Mutations in a nanobody directed at an ABM domain-containing protein

The starting design is a 114-residue nanobody modelled against a helical face and neighboring strand of an ABM domain-containing protein from Alphaproteobacteria. Residues are numbered sequentially along each chain, not by an antibody scheme.

Target sequence: MAIMMISDVAGQSVEGYERVLETVQPHYADAQGFLMHSAHATEGGWRIVEVWESREDAGRFFAQHVAPNLPKGIQPKARFESLHTLVRR

Starting binder sequence: DVQLQESGGGLVQAGGSLRLSCAASGSIKDFIVMGWWRQAPGKEREFVARIETNGDKGLADSVKGRFTISIDSAENTLALQMNRLKPEDTAVYYCFAFKGLLYWGQGTQVTVSS

Structure prediction before any mutation:
């Protein structure tokens, strides 16, 4: 059952987000269980919303590709929600 | 709040072996993924190895065949066996664990001399 991972990234800037995305984005095409990535600015930083087939798939990608490339002092806080329904194009 | 403590670092000759350990204050099986990063002086952090709750493992290409990652549930520790060490493996090695938040330890220095 698909899951939604919501990450709040306090202190992240648009430039910081885009720099990480530039490095990480090429890896999504081959990422096991990846379904969707979206992001938007918040008053305190950035929010990332992703959909994955499992928490393990999301955690694997995060540990390998995202976390090593985060700016100094940036620690995302992520939570997981099981999706009852996922409708895609 | 989770605390991770690395140990087992040190100085070793090229071709030698070291075993790193990471002790966790909480149950190690509660994490989605655990593993090791390393950072050499003046370089970015580099992924080394991971192990997932379901037992799946992944290693960086630069260490495949030489490093082995494992969990000891009885000791509540994560281990990294490093064989055939090379000077380019010289770095501070950090244990990490992810369960919504990302935790990492203080690091342990590994120095490989030629």

The binder's CDR1, CDR2 and framework residues Trp37 and Phe47 lie along the target's helical stretch from Arg55 to Pro68. CDR3 covers target Phe62 and runs beside the segment from Gln75 to Phe80. All structures and binding changes here are computed by a predictive model, not measured. Each mutant is compared with the parent sequence, the best design up to that point.

The first mutant changes phenylalanine 98 to asparagine and leucine 101 to valine, both in CDR3. Phe98 rests on target Gly59, Phe62 and Phe80, and Leu101 on target Lys77. This variant is predicted to lose much of its affinity. The model cannot place it reliably, plausibly because a small polar amide is a poor substitute for a ring in an aromatic patch, although Val101 may contribute.

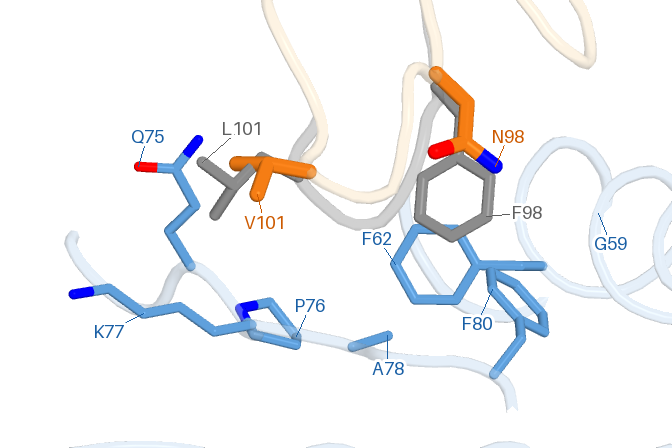
Asn98 and Val101, overlaid on the parent pose near target Phe62, Lys77 and Phe80, with old side chains gray, new ones orange and target residues blue. Each close-up shows one of several predicted models, with close polar atoms joined by dashes; the text follows the consensus of the predictions, so the two can differ.

The next mutant changes isoleucine 32 to methionine, phenylalanine 96 to leucine, leucine 101 to tyrosine and leucine 102 to isoleucine. The original residues touch, respectively, target Arg55 and Phe80, Ala63, Lys77, and Phe62 and Gln75. The binder bearing these mutations is expected to stick less well than the parent. Met32 keeps the same partners, and Tyr101 and Ile102 gain neighbors, but Leu96 only grazes target Ala63 and Ala67. Thinner packing there may outweigh the additions.

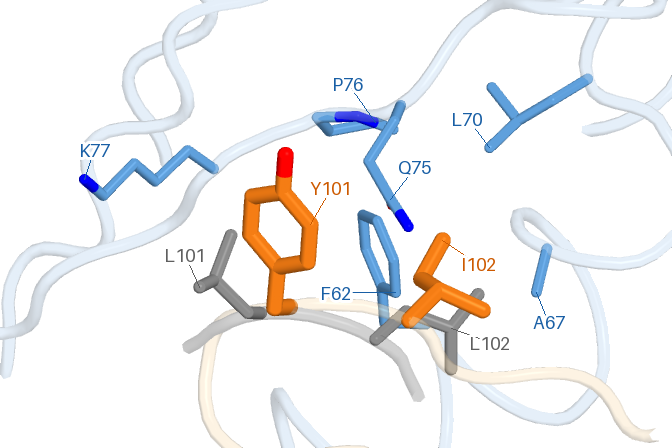
Ile102 and Tyr101 beside target Phe62, Ala67, Gln75 and Lys77.

In CDR2, glutamate 52 to leucine is paired with threonine 53 to serine. Glu52 forms a salt bridge with target Arg60, while Thr53 has no steady partner. In the model, this mutant binds more tightly, and it becomes the parent sequence. Leu52 lies against target Glu56 and Arg60, and Ser53 brushes Glu56. The salt bridge is evidently dispensable, and removing an acid near target Glu56 may help, but the two mutations are not separated.

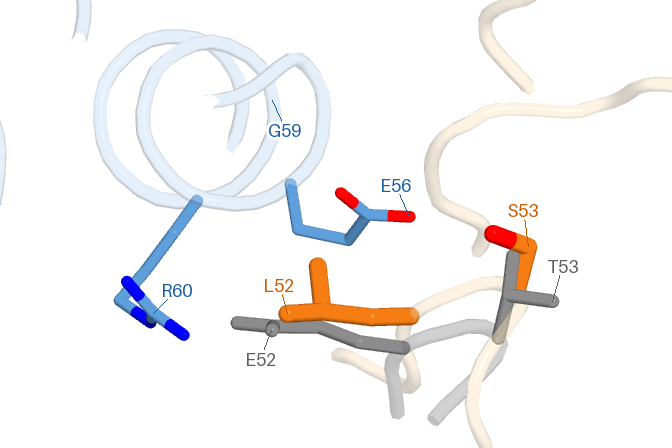
Leu52 and Ser53 with target Glu56 and Arg60.

Leucine 52 to valine, phenylalanine 96 to tyrosine, glycine 100 to lysine and leucine 101 to proline come next. Leu52 touches target Glu56 and Arg60, Phe96 touches Ala63, and Leu101 touches Gln75 and Lys77; Gly100 makes a backbone hydrogen bond with target Ala78. Predicted affinity decreases sharply. Val52 keeps its partners and Tyr96 adds a hydrogen bond to the target Ala63 backbone, but Lys100 loses the bond to Ala78 and Pro101 makes only glancing contact. Proline may distort the backbone pairing, and lysine brings a positive charge toward target Lys77.

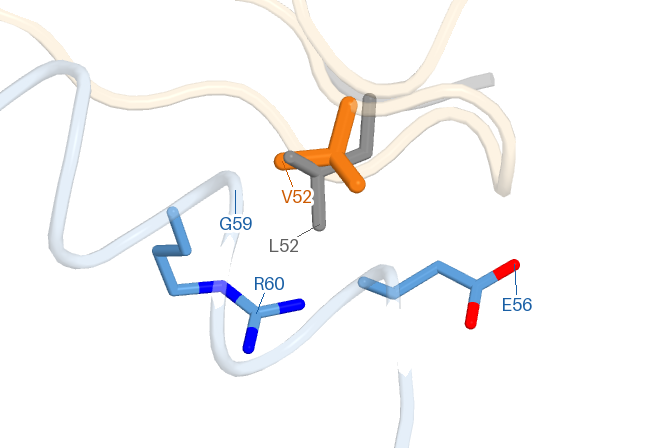
Val52 with target Glu56, Gly59 and Arg60.

A CDR1 mutant changes isoleucine 32 to leucine and methionine 34 to valine. Ile32 sits on target Arg55 and Phe80, and Met34 has no lasting target contact. The computed verdict is beneficial, and both mutations are carried forward. Leu32 keeps those partners and also reaches target Gly59, suggesting that branching farther from the backbone fits this site better. Val34 stays off the interface but could act indirectly.

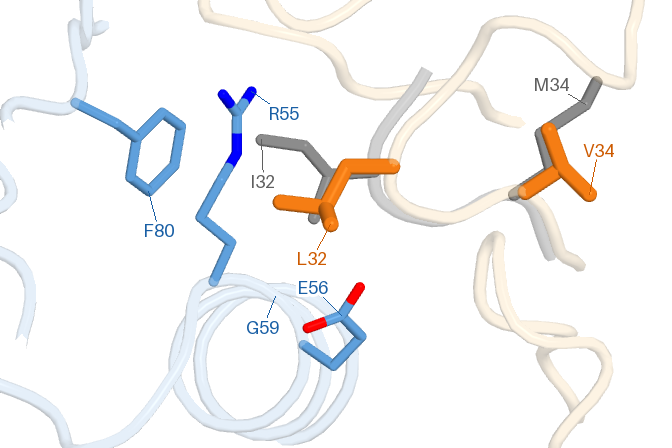
Leu32 and Val34, with target Arg55, Gly59 and Phe80.

Leucine 32 to methionine is then combined with arginine 50 to serine, glycine 100 to tyrosine and leucine 102 to isoleucine. Leu32 covers target Arg55, Gly59 and Phe80, and Arg50 lies against target Arg60 while hydrogen bonding to Gln64. Gly100 pairs with target Ala78, and Leu102 touches target Phe62. With these mutations, modelled affinity falls steeply. Tyr100 keeps the backbone bond and Ile102 adds contacts, but Met32 leaves target Arg55 and Ser50 no longer reaches the target. Arg50's reach may be worth more than the cost of its like charge beside Arg60.

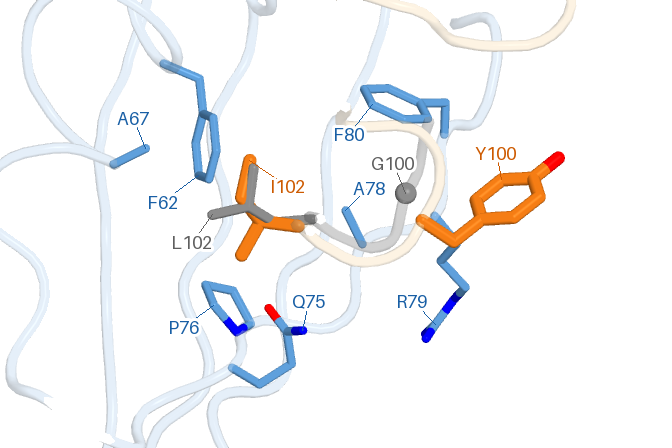
Ile102 and Tyr100 near target Phe62, Ala67, Gln75 and Ala78.

The following mutant changes glycine 100 to arginine and leucine 102 to glutamine, at the positions touching target Ala78 and Phe62. It is predicted to lose affinity. Arg100 retains the backbone bond but places its charge next to target Lys77. Gln102 bonds to target Gln75 through its backbone and gives up Phe62, while framework Arg45 loses its hold on target Pro68 and Leu70. Both repulsion and lost hydrophobic contact are plausible causes.

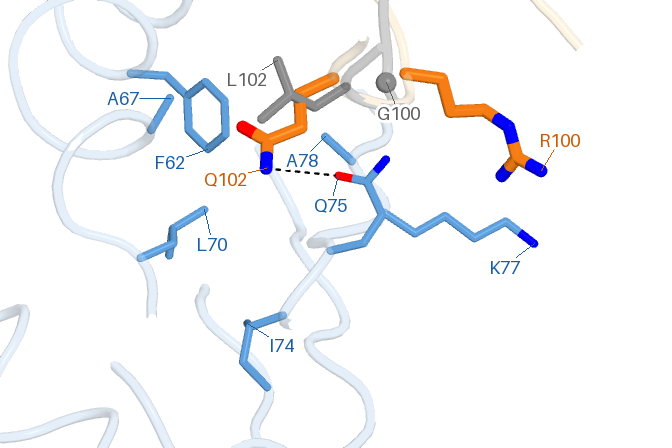
Gln102 and Arg100 near target Phe62, Gln75, Lys77 and Ala78.

Serine 53 to threonine accompanies phenylalanine 98 to tryptophan. Ser53 skims target Glu56, and Phe98 now contacts target Met5 and Phe62. This binder is expected to stick about as well as the parent, which is retained. Thr53 behaves like serine, and Trp98 extends to target Gly59 and Phe80. The patch appears to have room for a larger ring without rewarding it.

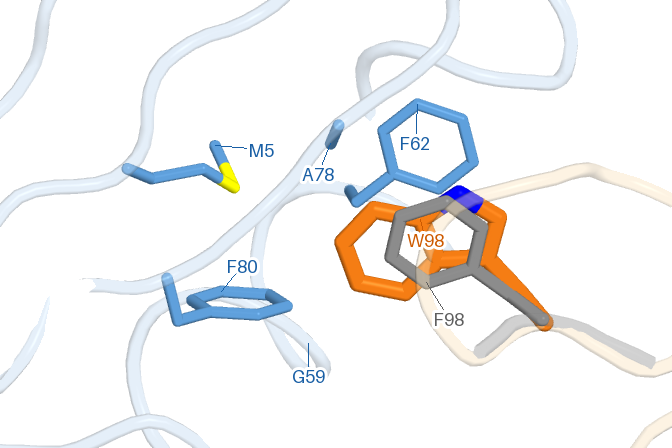
Trp98 among target Met5, Gly59, Phe62 and Phe80.

Another mutant changes leucine 32 to glutamate, arginine 50 to glycine, leucine 52 to isoleucine and aspartate 56 to glutamate. Leu32 covers target Arg55, Gly59 and Phe80, Arg50 holds target Arg60 and Gln64, Leu52 touches target Glu56 and Arg60, and binder Asp56 forms a salt bridge with Arg60. The model has it binding far more loosely. The substitutions at 52 and 56 preserve their contacts. Glu32 trades its packing for a salt bridge with target Arg55, and Gly50 touches nothing steadily, making these the likelier causes.

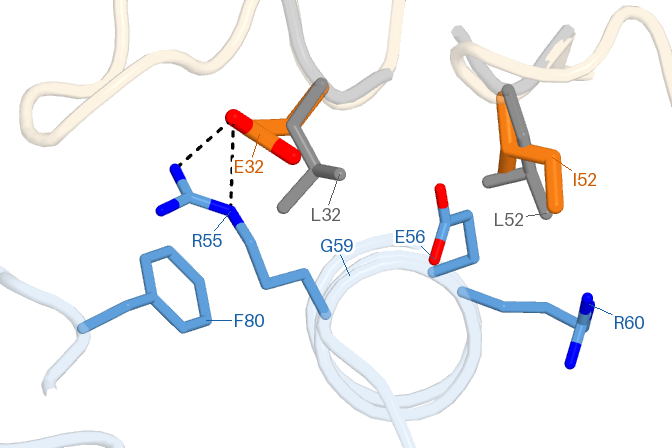
Glu32 and Ile52 with target Arg55, Glu56, Arg60 and Phe80.

Leucine 52 to asparagine and asparagine 54 to isoleucine alter two residues that lie against target Glu56, with Leu52 also touching Arg60. Predicted affinity is maintained, and the parent stays. Asn52 scarcely meets target Glu56 and Ile54 has no steady contact, while binder Phe47, Arg50 and Leu102 pick up packing on target Ala63 or Ala67. The lost CDR2 contacts may be minor or offset by these gains.

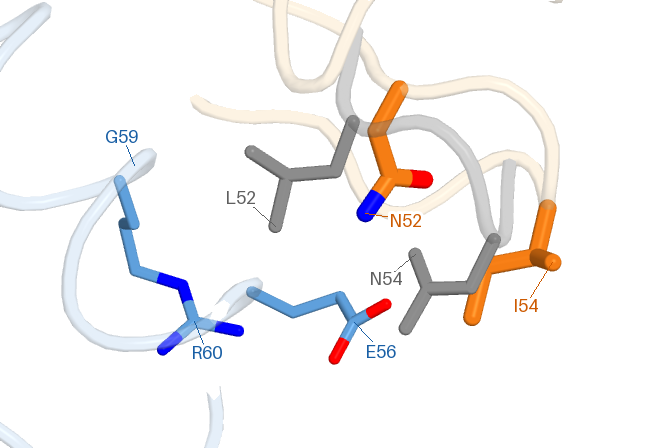
Asn52 and Ile54 near target Glu56 and Arg60.

Leucine 52 to glycine is next paired with leucine 101 to isoleucine, changing residues that rest on target Glu56 and Arg60, and on Lys77, respectively. The computed effect is inconsequential, so neither is kept. Gly52 loses its contacts, and Ile101 lightly touches target Gln75, Pro76 and Lys77. This suggests that the earlier CDR2 gain owed little to leucine's packing.

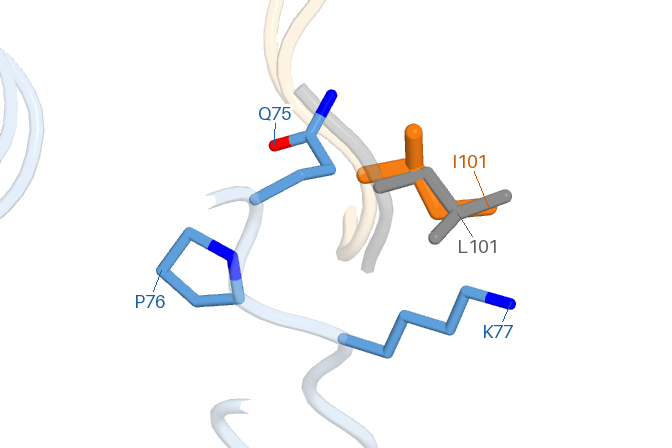
Ile101 beside target Gln75, Pro76 and Lys77.

Valine 33 to glycine is combined with phenylalanine 98 to tryptophan. Val33 sits on target Gly59 and Ala63, and Phe98 on target Met5 and Phe62. Modelled affinity falls greatly, and no dependable pose emerges. Because Trp98 was tolerated in the same parent alongside Thr53, Gly33 is the probable cause. Valine presumably fills the space over the small helix residues, which glycine would leave empty.

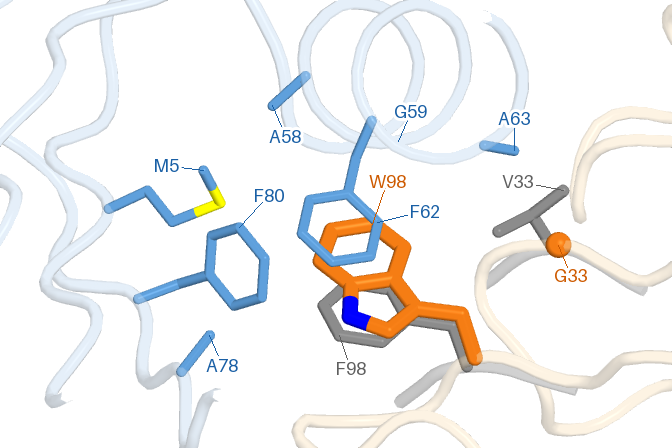
Trp98 and Gly33 with target Gly59, Phe62, Ala63 and Phe80.

The next set is isoleucine 28 to leucine, asparagine 54 to aspartate, lysine 99 to glycine and glycine 100 to glutamate. Ile28 and Lys99 have no steady partners, Asn54 touches target Glu56, and Gly100 pairs with target Ala78. This variant is predicted to gain affinity and becomes the parent sequence. Glu100 keeps the backbone bond and adds a salt bridge with target Lys77. Gly99 grazes target Ala78 and Phe80, and Leu28 stays away from the target. Asp54 brings a like charge to target Glu56, which now accepts a hydrogen bond from binder Ser53. Charge matching near Lys77 is a likely explanation, though no mutation is isolated.

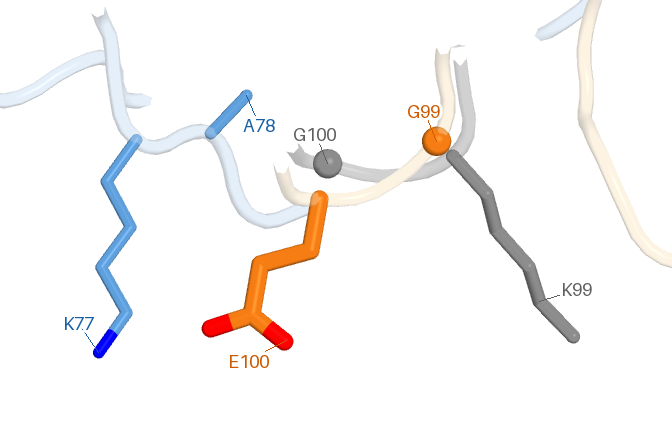
Glu100 and Gly99 beside target Lys77 and Ala78.

Leucine 32 to asparagine, aspartate 54 to tyrosine, glycine 99 to valine and glutamate 100 to tryptophan follow. Leu32 covers target Arg55, Gly59 and Phe80, Asp54 touches target Glu56, Gly99 skims Ala78 and Phe80, and Glu100 binds Lys77 and Ala78. This binder is expected to stick far worse than the parent. Its placement is uncertain, so contacts offer no explanation, but it gives up both a hydrophobic side chain and a salt bridge.

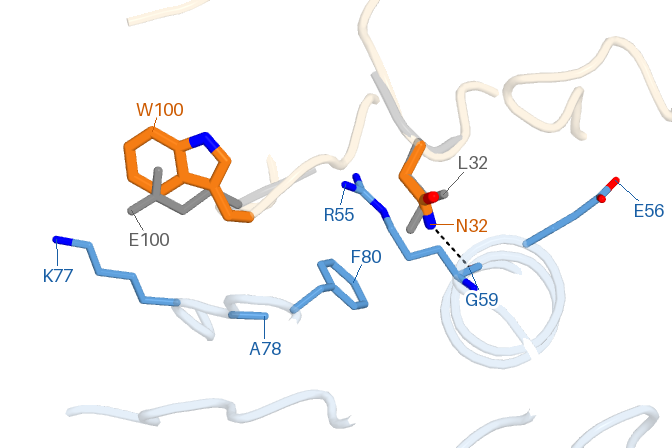
Trp100 and Asn32 with target Arg55, Lys77 and Phe80.

Within CDR3, a mutant changes phenylalanine 96 to tyrosine, phenylalanine 98 to tyrosine, glycine 99 to glutamine and leucine 102 to arginine. These positions touch target Ala63, then Met5, Phe62 and Ala78, then lightly Ala78 and Phe80, and finally Phe62 and Gln75. Binding is predicted to be much looser, with no trustworthy pose. Each mutation adds a polar or charged group, which may be costly to bury against this largely nonpolar surface.

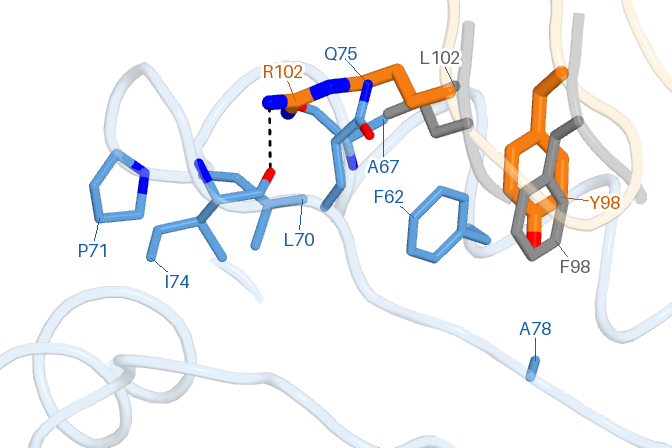
Arg102 and Tyr98 near target Phe62, Ala67, Gln75 and Ala78.

Leucine 32 to glutamate is also tested with leucine 101 to tyrosine. Leu32 covers target Arg55, Gly59 and Phe80, and Leu101 lies on target Gln75 and Lys77. Computed affinity decreases markedly. Glu32 forms a salt bridge with target Arg55 and still touches Phe80, but it loses Gly59 and approaches the like-charged Glu56. Tyr101 retains only Lys77. An acid seems ill suited to position 32, although tyrosine may share the blame.

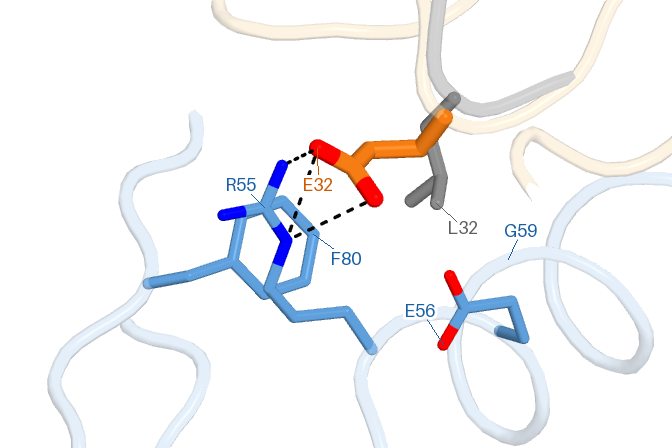
Glu32 among target Arg55, Glu56, Gly59 and Phe80.

The best design carries Leu28, Leu32, Val34, Leu52, Ser53, Asp54, Gly99 and Glu100 in place of the starting residues. It is predicted to bind far better than the starting design, with a confidently modelled interface.

Final binder sequence: DVQLQESGGGLVQAGGSLRLSCAASGSLKDFLVVGWWRQAPGKEREFVARILSDGDKGLADSVKGRFTISIDSAENTLALQMNRLKPEDTAVYYCFAFGELLYWGQGTQVTVSS

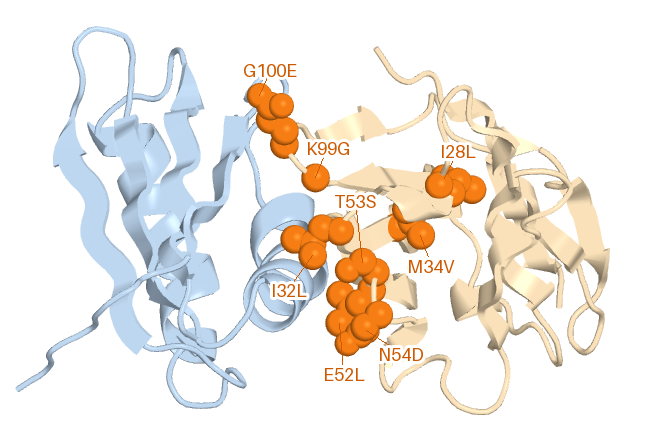
The final complex, with the target pale blue, the binder pale orange and the mutated side chains as orange spheres.

The predictions favor hydrophobic cover over target Gly59, Phe62, Ala63 and Phe80: leucine at binder position 32, valine at 33, phenylalanine at 96, phenylalanine or tryptophan at 98, and leucine at 102. They also favor Arg50 reaching target Gln64, and an acid at 100 that meets target Lys77 while keeping the backbone bond to Ala78. Framework Trp37, Arg45 and Phe47 support the interface but are untested, and position 52 accepts leucine, asparagine or glycine. The changes to avoid, mostly inferred from combined mutations, are polar or charged side chains at 32, 98 and 102, truncation at 33 or 50, a positive charge at 100, and proline or tyrosine at 101.